Engineer: The binder covers a largely hydrophobic patch of helices and loops on a clostridial anti-sigma factor antagonist.

The target sequence is MSGELNIKEENLGDSIEVYLDGEVDIYTSQRLKDKLYGIIEKNQLDLRINCRDLSYIDSTGLGIFVGALKKAKQNGKSIYISELKENIKKLFMITGLDKLFIIEE

The starting nanobody, numbered sequentially like the target, is QVQLQESGGGLVEAGGSLRLSCLGSGLGPKLLIMGWFRQAPGKEREFVASIIWVIGFTNYADSVKGRFTISRDNAKNTVYLQMSSLKPEDTAVYYCAGVSKSGPAVWGQGTQVTVSS

This is the structural model for those sequences.
């Protein structure tokens, strides 16, 4: 079903890891925004976003990632993004976001 | 198939300005994320600027911040790179690139920019 996104959060002590499962589009973007921004506002830890099960993201979703990074940087923290599928990694490369986020294998 | 064509390159004196254009044409999905890259002789291709037009996000390489401006004409499917305060080190072939949702990246053939001192 279009518009499904499950978000799992895990506190690793020195960072918060978030697992994205599904698609980020117009139907799920607000849920993603509320979750990521809430995590960043509640703690002063680095954010790790595991994208192994992220199958789709549109430009609105990329905007949410950018907004999250700006919030994290205001507190001197970074965002790590891991396990991007190749088609999504290309979006990061074309936008230069791969220079702003810390992209992990 | 979407094709990209750059234009507006040429020879300009240091301190001068140029406006590059990147026109998208052909059959296929519109490119929602577009960027500019450049490659100087003997160097690797490097990121210059990008735009995500739906959300108004722009990003610039540190070397061009404050001097270059990327913009888009949504009606014409055209992306521009306004270059000001040009330096000899800006000399390169400039390429535009774009992606639709999750399709393959599309690249133009490049336009030469030469900045003389």
């Amino acid at each position: 079903m279009s518009g499904e996104l499950n978000i799992k959060e895990e506190n690793l002590g020195d960072s918060i890891e978030v697992y994205l499962d599904g698609e980020v589009d117009i139907y799920t973007s607000q849920r993603l925004k509320d979750k990521l921004y809430g995590i960043i506002e509640k703690n002063q830890l680095d954010l790790r976003i595991n994208c192994r099960d992220l199958s789709y993201i549109d430009s609105t979703g990329l905007g949410i990632f950018v907004g999250a990074l700006k919030k994290a940087k205001q507190n001197g923290k970074s965002i790590y993004i891991s396990e991007l599928k190749e088609n999504i990694k290309k979006l990061f490369m074309i936008t230069g976001l791969d220079k702003l986020f810390i992209i992990e294998e | 198939q979407v094709q990209l064509q750059e234009s507006g390159g040429g020879l300009v004196e240091a301190g001068g300005s140029l406006r590059l254009s990147c026109l998208g044409s052909g059959l296929g999905p519109k490119l929602l994320i577009m960027g500019w890259f450049r490659q100087a002789p003997g160097k690797e291709r490097e990121f210059v600027a990008s735009i995500i037009w739906v959300i108004g996000f722009t990003n610039y390489a540190d070397s061009v911040k404050g001097r270059f401006t990327i913009s888009r004409d949504n009606a014409k499917n055209t992306v521009y790179l306004q270059m000001s305060s040009l330096k000899p080190e800006d000399t390169a072939v400039y390429y535009c690139a774009g992606v639709s949702k999750s399709g393959p990246a599309v690249w133009g053939q490049g336009t030469q920019v030469t900045v003389s001192s």

Analyst: These structures and binding effects are plausible, but all are computed and none is measured.

Engineer: The first round is I52V. In CDR2, Ile52 rests against target Ser59, Leu62 and Thr95. How would the variant fare?

Analyst: Likely far worse than the starting design, with no reliable pose. Valine is one carbon shorter and may leave that hydrophobic contact underfilled.

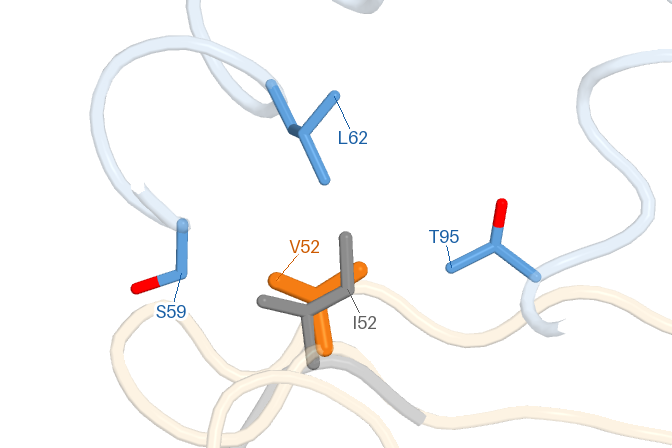
I52V laid onto the earlier pose near target Ser59, Leu62 and Thr95, with the old side chain gray, the new orange and target residues blue. Here and below, any dashes link polar atoms that lie close in one sampled model; the description keeps to bonds found in a majority of the models.

Engineer: Next come I55G, V99L and S100T. Ile55 grazes target Ser59, Thr60 and Gly63; in CDR3, Val99 meets target Leu91 and Ile94, while Ser100 has no steady partner. Is binding diminished?

Analyst: Yes, sharply in the prediction, and the placement becomes uncertain. Leucine might crowd valine's niche, but no mutation is isolated.

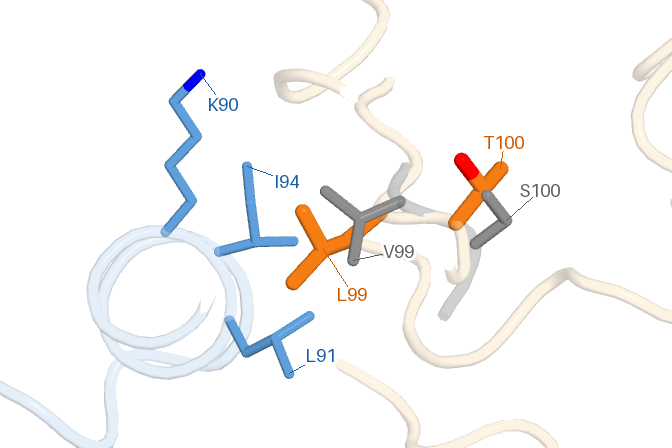
V99L and S100T overlaid on the earlier pose, by target Lys90, Leu91 and Ile94.

Engineer: Should I order S50T, F57H and S100D together? Ser50 hydrogen-bonds to the backbone of target Thr95, Phe57 lies against target Val66 and Leu97, and Ser100 is unengaged.

Analyst: Predicted binding drops steeply, with no dependable pose. Threonine could crowd the hydrogen bond, or histidine could be too polar for its hydrophobic neighbors.

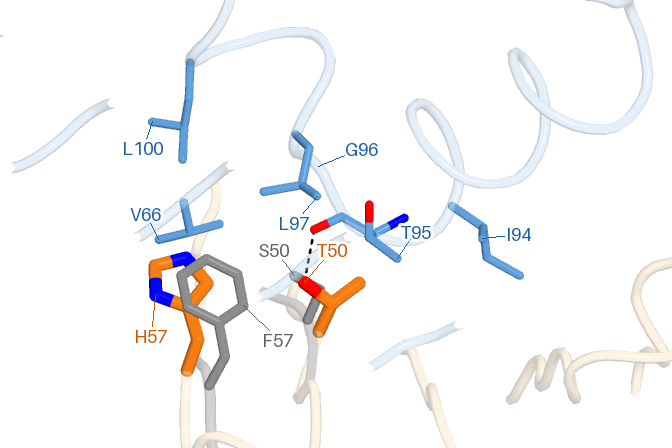
S50T and F57H near target Val66, Thr95 and Leu97.

Engineer: Evaluate N59S with K101I. Binder Asn59 hydrogen-bonds to the backbone of target Thr95, and Lys101 leans on target Tyr56.

Analyst: Computed affinity falls heavily, and docking is unresolved. Serine may be too short for that bond, though losing the long lysine could also matter.

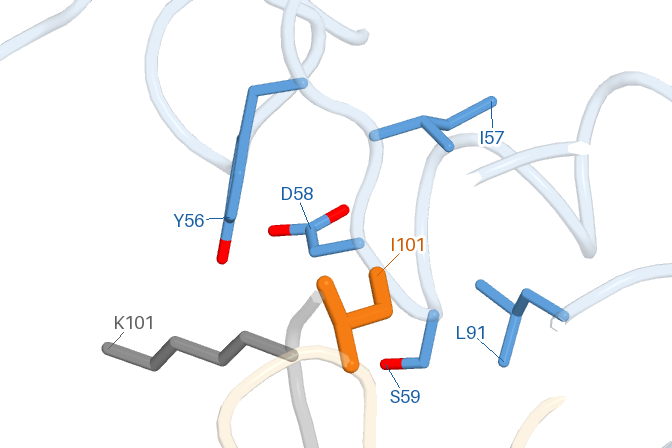
K101I near target Tyr56, Asp58 and Leu91.

Engineer: Would I52V, I55V and P104R be a step backward? Ile52 contacts target Ser59, Leu62 and Thr95, Ile55 skims the same helix, and Pro104 has no lasting contact.

Analyst: Yes, a long one by prediction, with no credible pose. I52V does that alone, so we learn little about its companions.

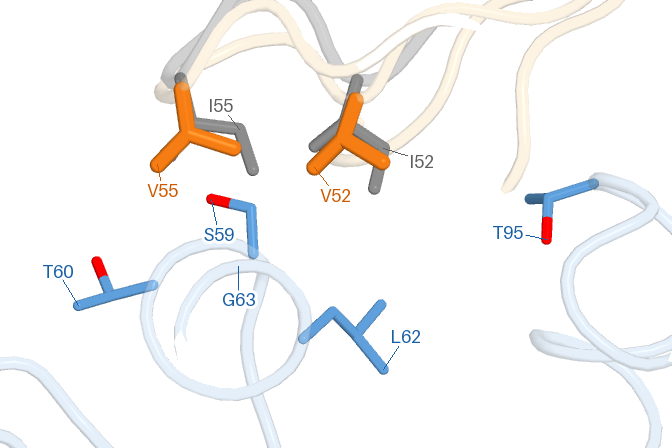
I52V and I55V beside target Ser59, Leu62 and Gly63.

Engineer: How would I55H with F57I fare? Ile55 brushes the helix at target Gly63, and binder Phe57 covers target Val66 and Leu97.

Analyst: Likely much worse, and the binder has no settled position. Isoleucine may not replace the ring's broad surface, or histidine may fit poorly.

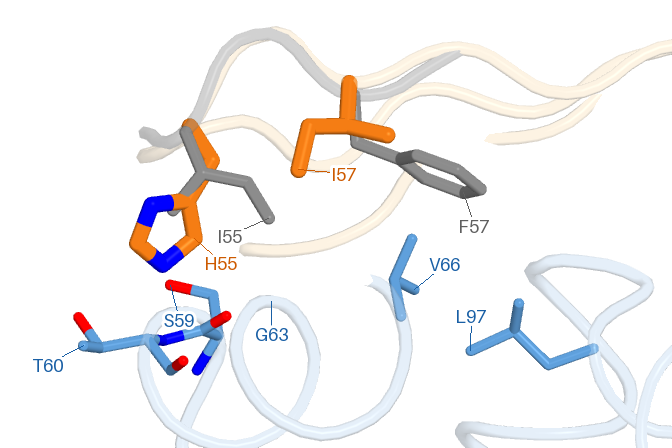
F57I and I55H superposed on the earlier pose, near target Gly63, Val66 and Leu97.

Engineer: Do I33A, I55T and P104R diminish binding? In CDR1, Ile33 presses on target Thr95; Ile55 grazes target Ser59, Thr60 and Gly63; Pro104 is unengaged.

Analyst: Yes, predicted binding is weaker. Ala33 only brushes target Thr95, Thr55 skims target Ser59, and Arg104 finds no partner. Binder Leu32 gains target Leu91, but Ile52 loses target Thr95 and Phe57 loses target Leu97. Thinner hydrophobic contact may be responsible.

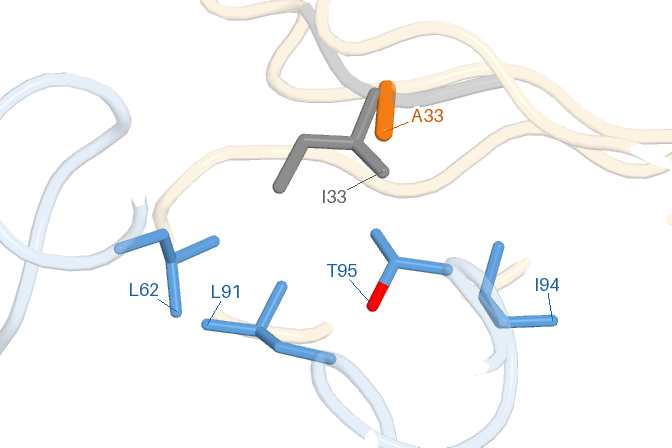
I33A near target Leu91, Ile94 and Thr95.

Engineer: Is I55T with S102D worth ordering? Ile55 lightly touches the helix at target Thr60, and Ser102 has no regular contact.

Analyst: Modelled binding drops greatly, leaving no trustworthy pose. The previous variant still docks with Thr55, which casts suspicion on the new negative charge, though the backgrounds differ.

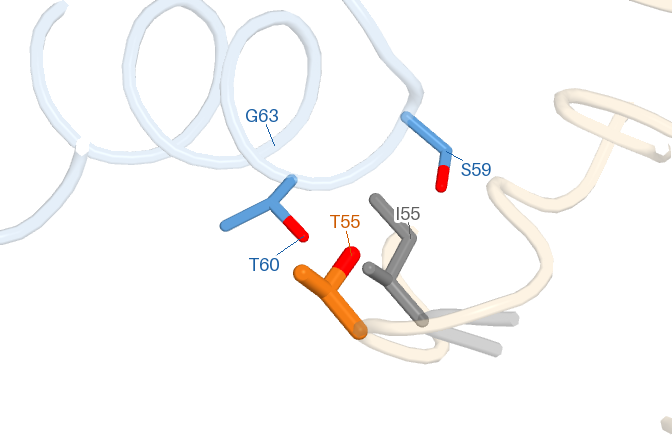
I55T beside target Ser59, Thr60 and Gly63.

Engineer: Evaluate I33F, S50L and I55L. Ile33 and Ser50 both meet target Thr95, the serine through a hydrogen bond, while Ile55 sits at the rim.

Analyst: Expected affinity decreases severely, with no clear docking. Leucine cannot make serine's hydrogen bond, and the added bulk may overcrowd target Thr95.

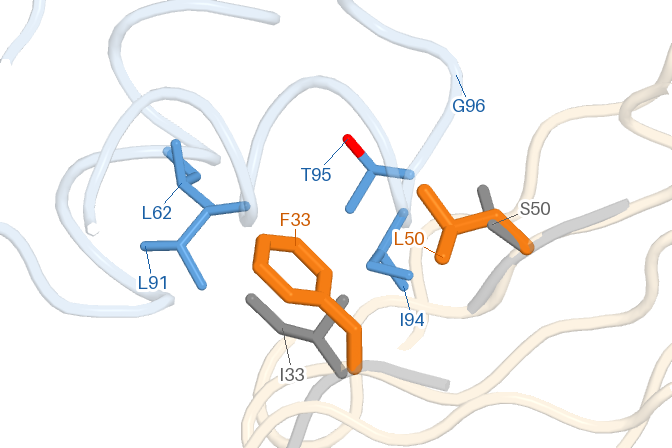
I33F and S50L laid onto the earlier pose, around target Ile94, Thr95 and Gly96.

Engineer: Would V54K be a step backward? In CDR2, Val54 just brushes target Ser59.

Analyst: No, a predicted step forward, and it becomes the running best. Lys54 has no steady partner, so contacts don't explain it. An exposed position may simply suit a charged residue.

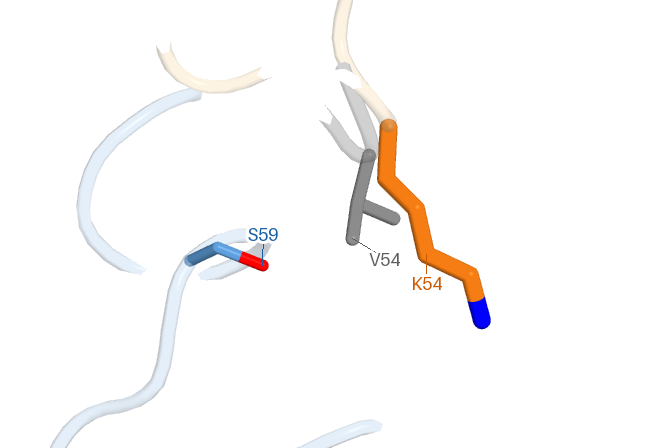
V54K near target Ser59.

Engineer: How would G103L fare on that new background? Gly103 in CDR3 makes no stable contact.

Analyst: Likely on par with the running best, so it isn't kept. Leu103 reaches target Asn87, Lys90 and Leu91, and binder Asn59 gains target Leu100. Extra contact evidently needn't improve the prediction.

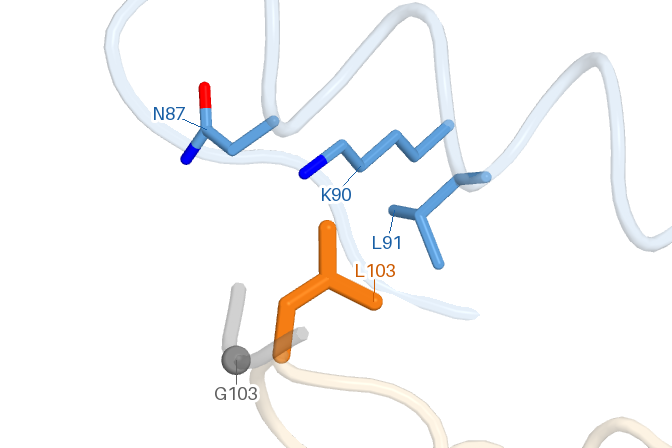
G103L beside target Asn87, Lys90 and Leu91.

Engineer: Do I52V, F57Y and N59E diminish binding? Ile52 meets target Ser59, Leu62 and Thr95, Phe57 covers target Val66 and Leu97, and Asn59 bonds to the backbone of target Thr95 and Gly96.

Analyst: Yes, drastically in the model, with no convincing pose. I52V may suffice, and glutamate also cannot donate hydrogen bonds as asparagine does.

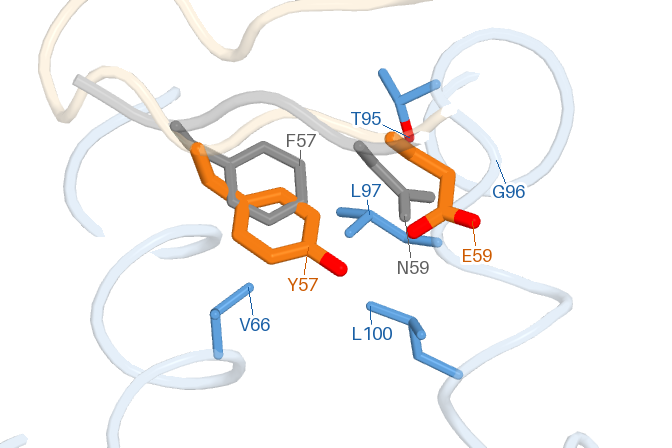
F57Y and N59E near target Val66, Thr95 and Gly96.

Engineer: Should I order L32I? Leu32 in CDR1 only grazes target Ser59.

Analyst: Predicted binding drops. Ile32 grazes the same serine, and binder Ile33 firms up against target Thr95, so contacts don't account for the loss. Branching nearer the backbone might disturb the loop.

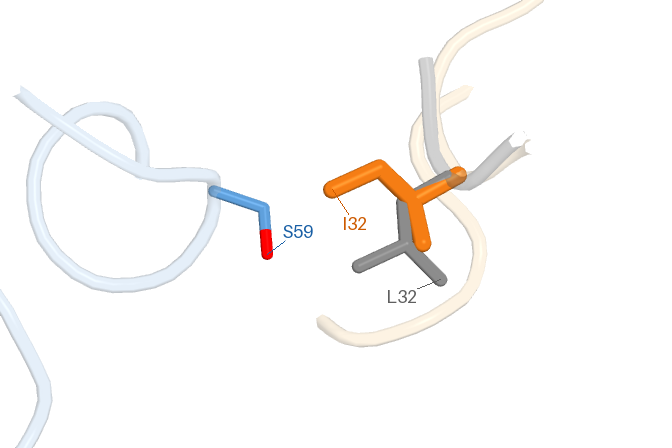
L32I beside target Ser59.

Engineer: Evaluate I33A, W53Y and I55V. Ile33 now loosely touches target Ser59, Leu62, Leu91, Ile94 and Thr95. Trp53 has no steady partner, and Ile55 skims target Ser59, Thr60 and Gly63.

Analyst: Predicted affinity increases, making this the running best. Ala33 brushes target Thr95, and Val55 keeps isoleucine's light contacts. The backbones of binder Tyr53 and Leu32 hydrogen-bond to target Ser59. Leu32 also gains target Leu91 and Lys101 gains target Tyr56, while Phe57 loses target Leu97. Smaller side chains may let the loops settle closer, but the mutations' shares are unknown.

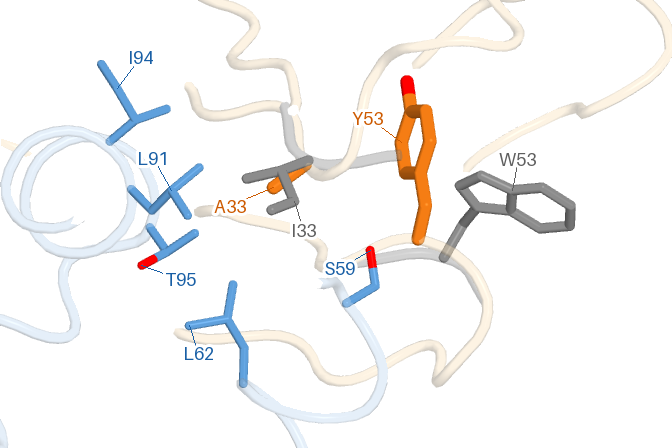
I33A and W53Y near target Ser59, Leu62 and Thr95.

Engineer: Would G103L with P104R be a step backward? Gly103 is unengaged, and Pro104 grazes target Lys90.

Analyst: No, a step forward in the prediction, and both join the running best. Leu103 nestles against target Tyr56 and Asn87, while Arg104 has no steady contact. Binder Val55 settles on target Gly63, and Lys101 stops leaning on target Tyr56. Leu32 trades its hydrogen bond and target Leu91 for close contact with target Asp58 and Ser59. Removing proline may help position the leucine, but G103L was neutral on a different background, so neither earns sole credit.

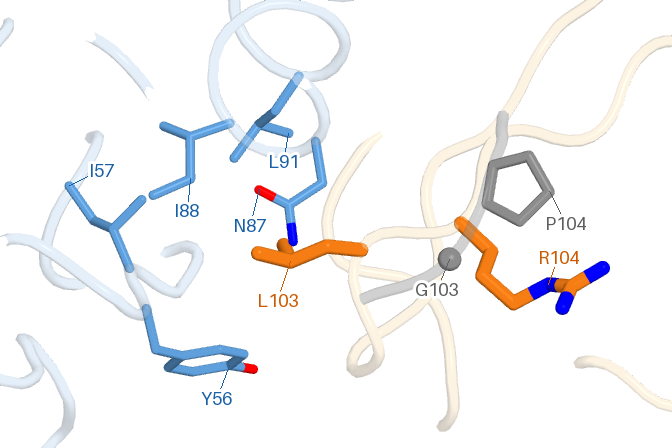
G103L and P104R near target Tyr56, Asn87 and Leu91, with the old binder laid onto the new pose.

Engineer: How would I52R with A97R fare? Ile52 touches target Ser59 and Leu62, and Ala97 in CDR3 touches target Ile94.

Analyst: Likely far worse, with no reliable placement. Both put a long, charged side chain into a snug hydrophobic contact, and either could be responsible.

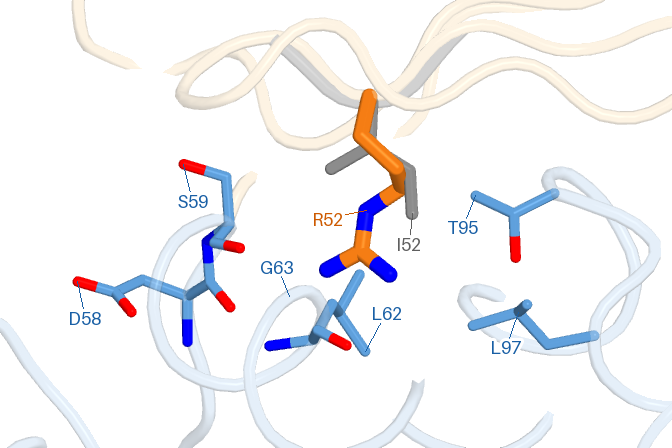
I52R overlaid on the earlier pose, near target Ser59, Leu62 and Thr95.

Engineer: Does K54G diminish binding? Lys54 now hydrogen-bonds to target Thr60.

Analyst: No, predicted binding is about the same, and lysine stays. Gly54 makes no steady contact and Leu32 loses target Ser59, while Ile52 regains target Thr95 and Phe57 regains target Leu97. The bond looks dispensable, so V54K may have helped mainly by removing valine.

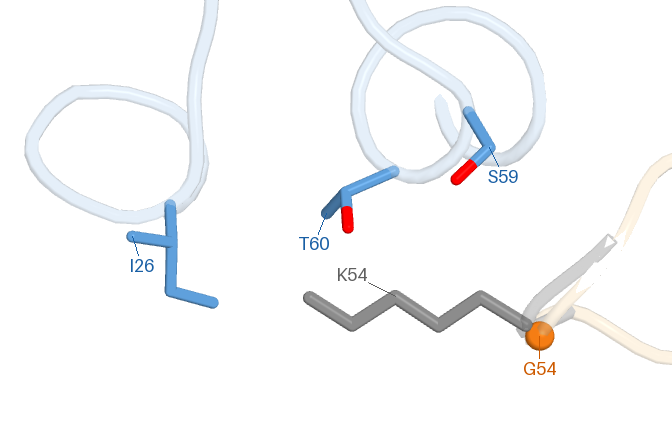
K54G near target Ile26, Ser59 and Thr60.

Engineer: Should I order Y53K, V55Y and L103I together? Tyr53's backbone bonds to target Ser59, Val55 rests on target Gly63, and Leu103 meets target Tyr56 and Asn87.

Analyst: Computed binding drops sharply, and the pose is undetermined. Tyrosine may be too large against that glycine, though the other mutations could contribute.

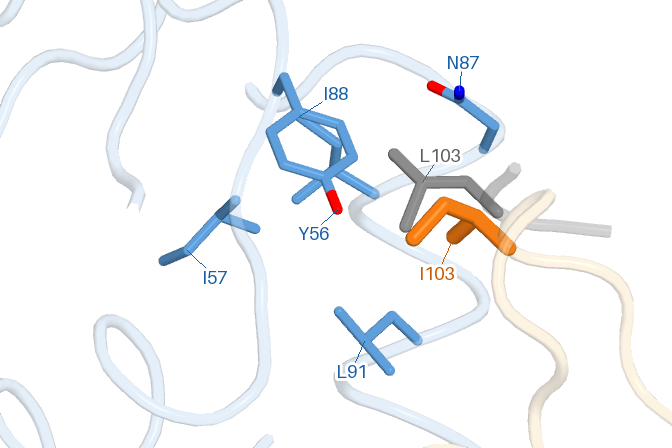
L103I near target Tyr56, Asn87 and Leu91.

Engineer: Evaluate L32R. Leu32 lies against target Asp58 and Ser59.

Analyst: Predicted affinity decreases greatly. Arg32 merely brushes target Ser59 and forms no salt bridge with target Asp58, although Ile52 regains target Thr95 and Phe57 regains target Leu97. Since isoleucine also loses ground here, leucine's particular shape probably matters.

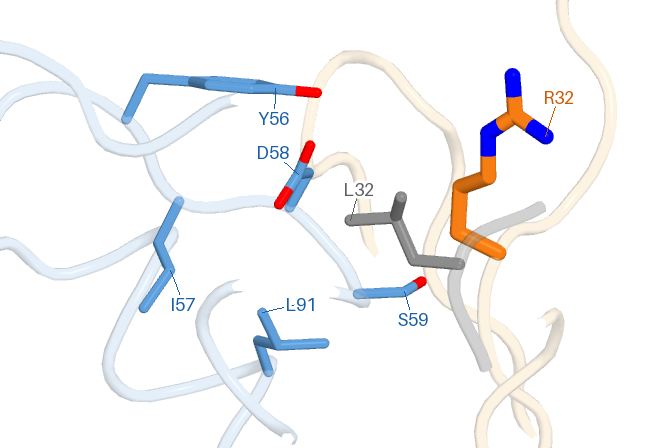
L32R near target Tyr56, Asp58 and Ser59.

Engineer: Which design is best overall?

Analyst: The one carrying I33A, W53Y, V54K, I55V, G103L and P104R. It is predicted to bind far better than the start, with a confidently modelled interface.

Its sequence is QVQLQESGGGLVEAGGSLRLSCLGSGLGPKLLAMGWFRQAPGKEREFVASIIYKVGFTNYADSVKGRFTISRDNAKNTVYLQMSSLKPEDTAVYYCAGVSKSLRAVWGQGTQVTVSS

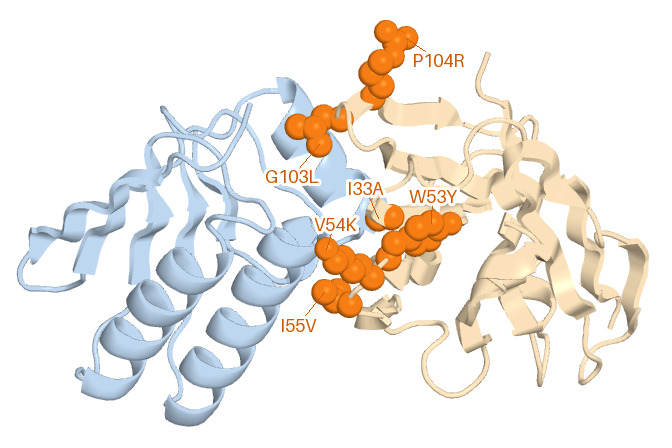
The whole final complex, target pale blue and binder pale orange, with side chains that differ from the start as orange spheres.

Engineer: What does this target want from a binder?

Analyst: The predictions favor closely fitted hydrophobic side chains. Binder Phe37, Phe47, Ala97, Val99 and Trp107 cover the stretch around target Leu91, Ile94 and Thr95. Ile52 fits target Leu62, Phe57 covers target Val66 and Leu100, and Leu32 meets target Asp58 and Ser59. Binder Ser50 and Asn59 supply compact polar groups for the backbone around target Thr95, while the backbones of Tyr53 and Lys101 bond to target Ser59 and Tyr56.

They also favor, in combination, Ala33, Tyr53 and Val55, and Leu103 with Arg104. Binder position 54 accepts lysine or glycine. The clearest things to avoid are shortening Ile52 and replacing Leu32 with isoleucine or arginine. Bulk or charge in the central contacts and changes to Ser50, Phe57 or Asn59 also look unfavorable, though that evidence comes only from combined mutations.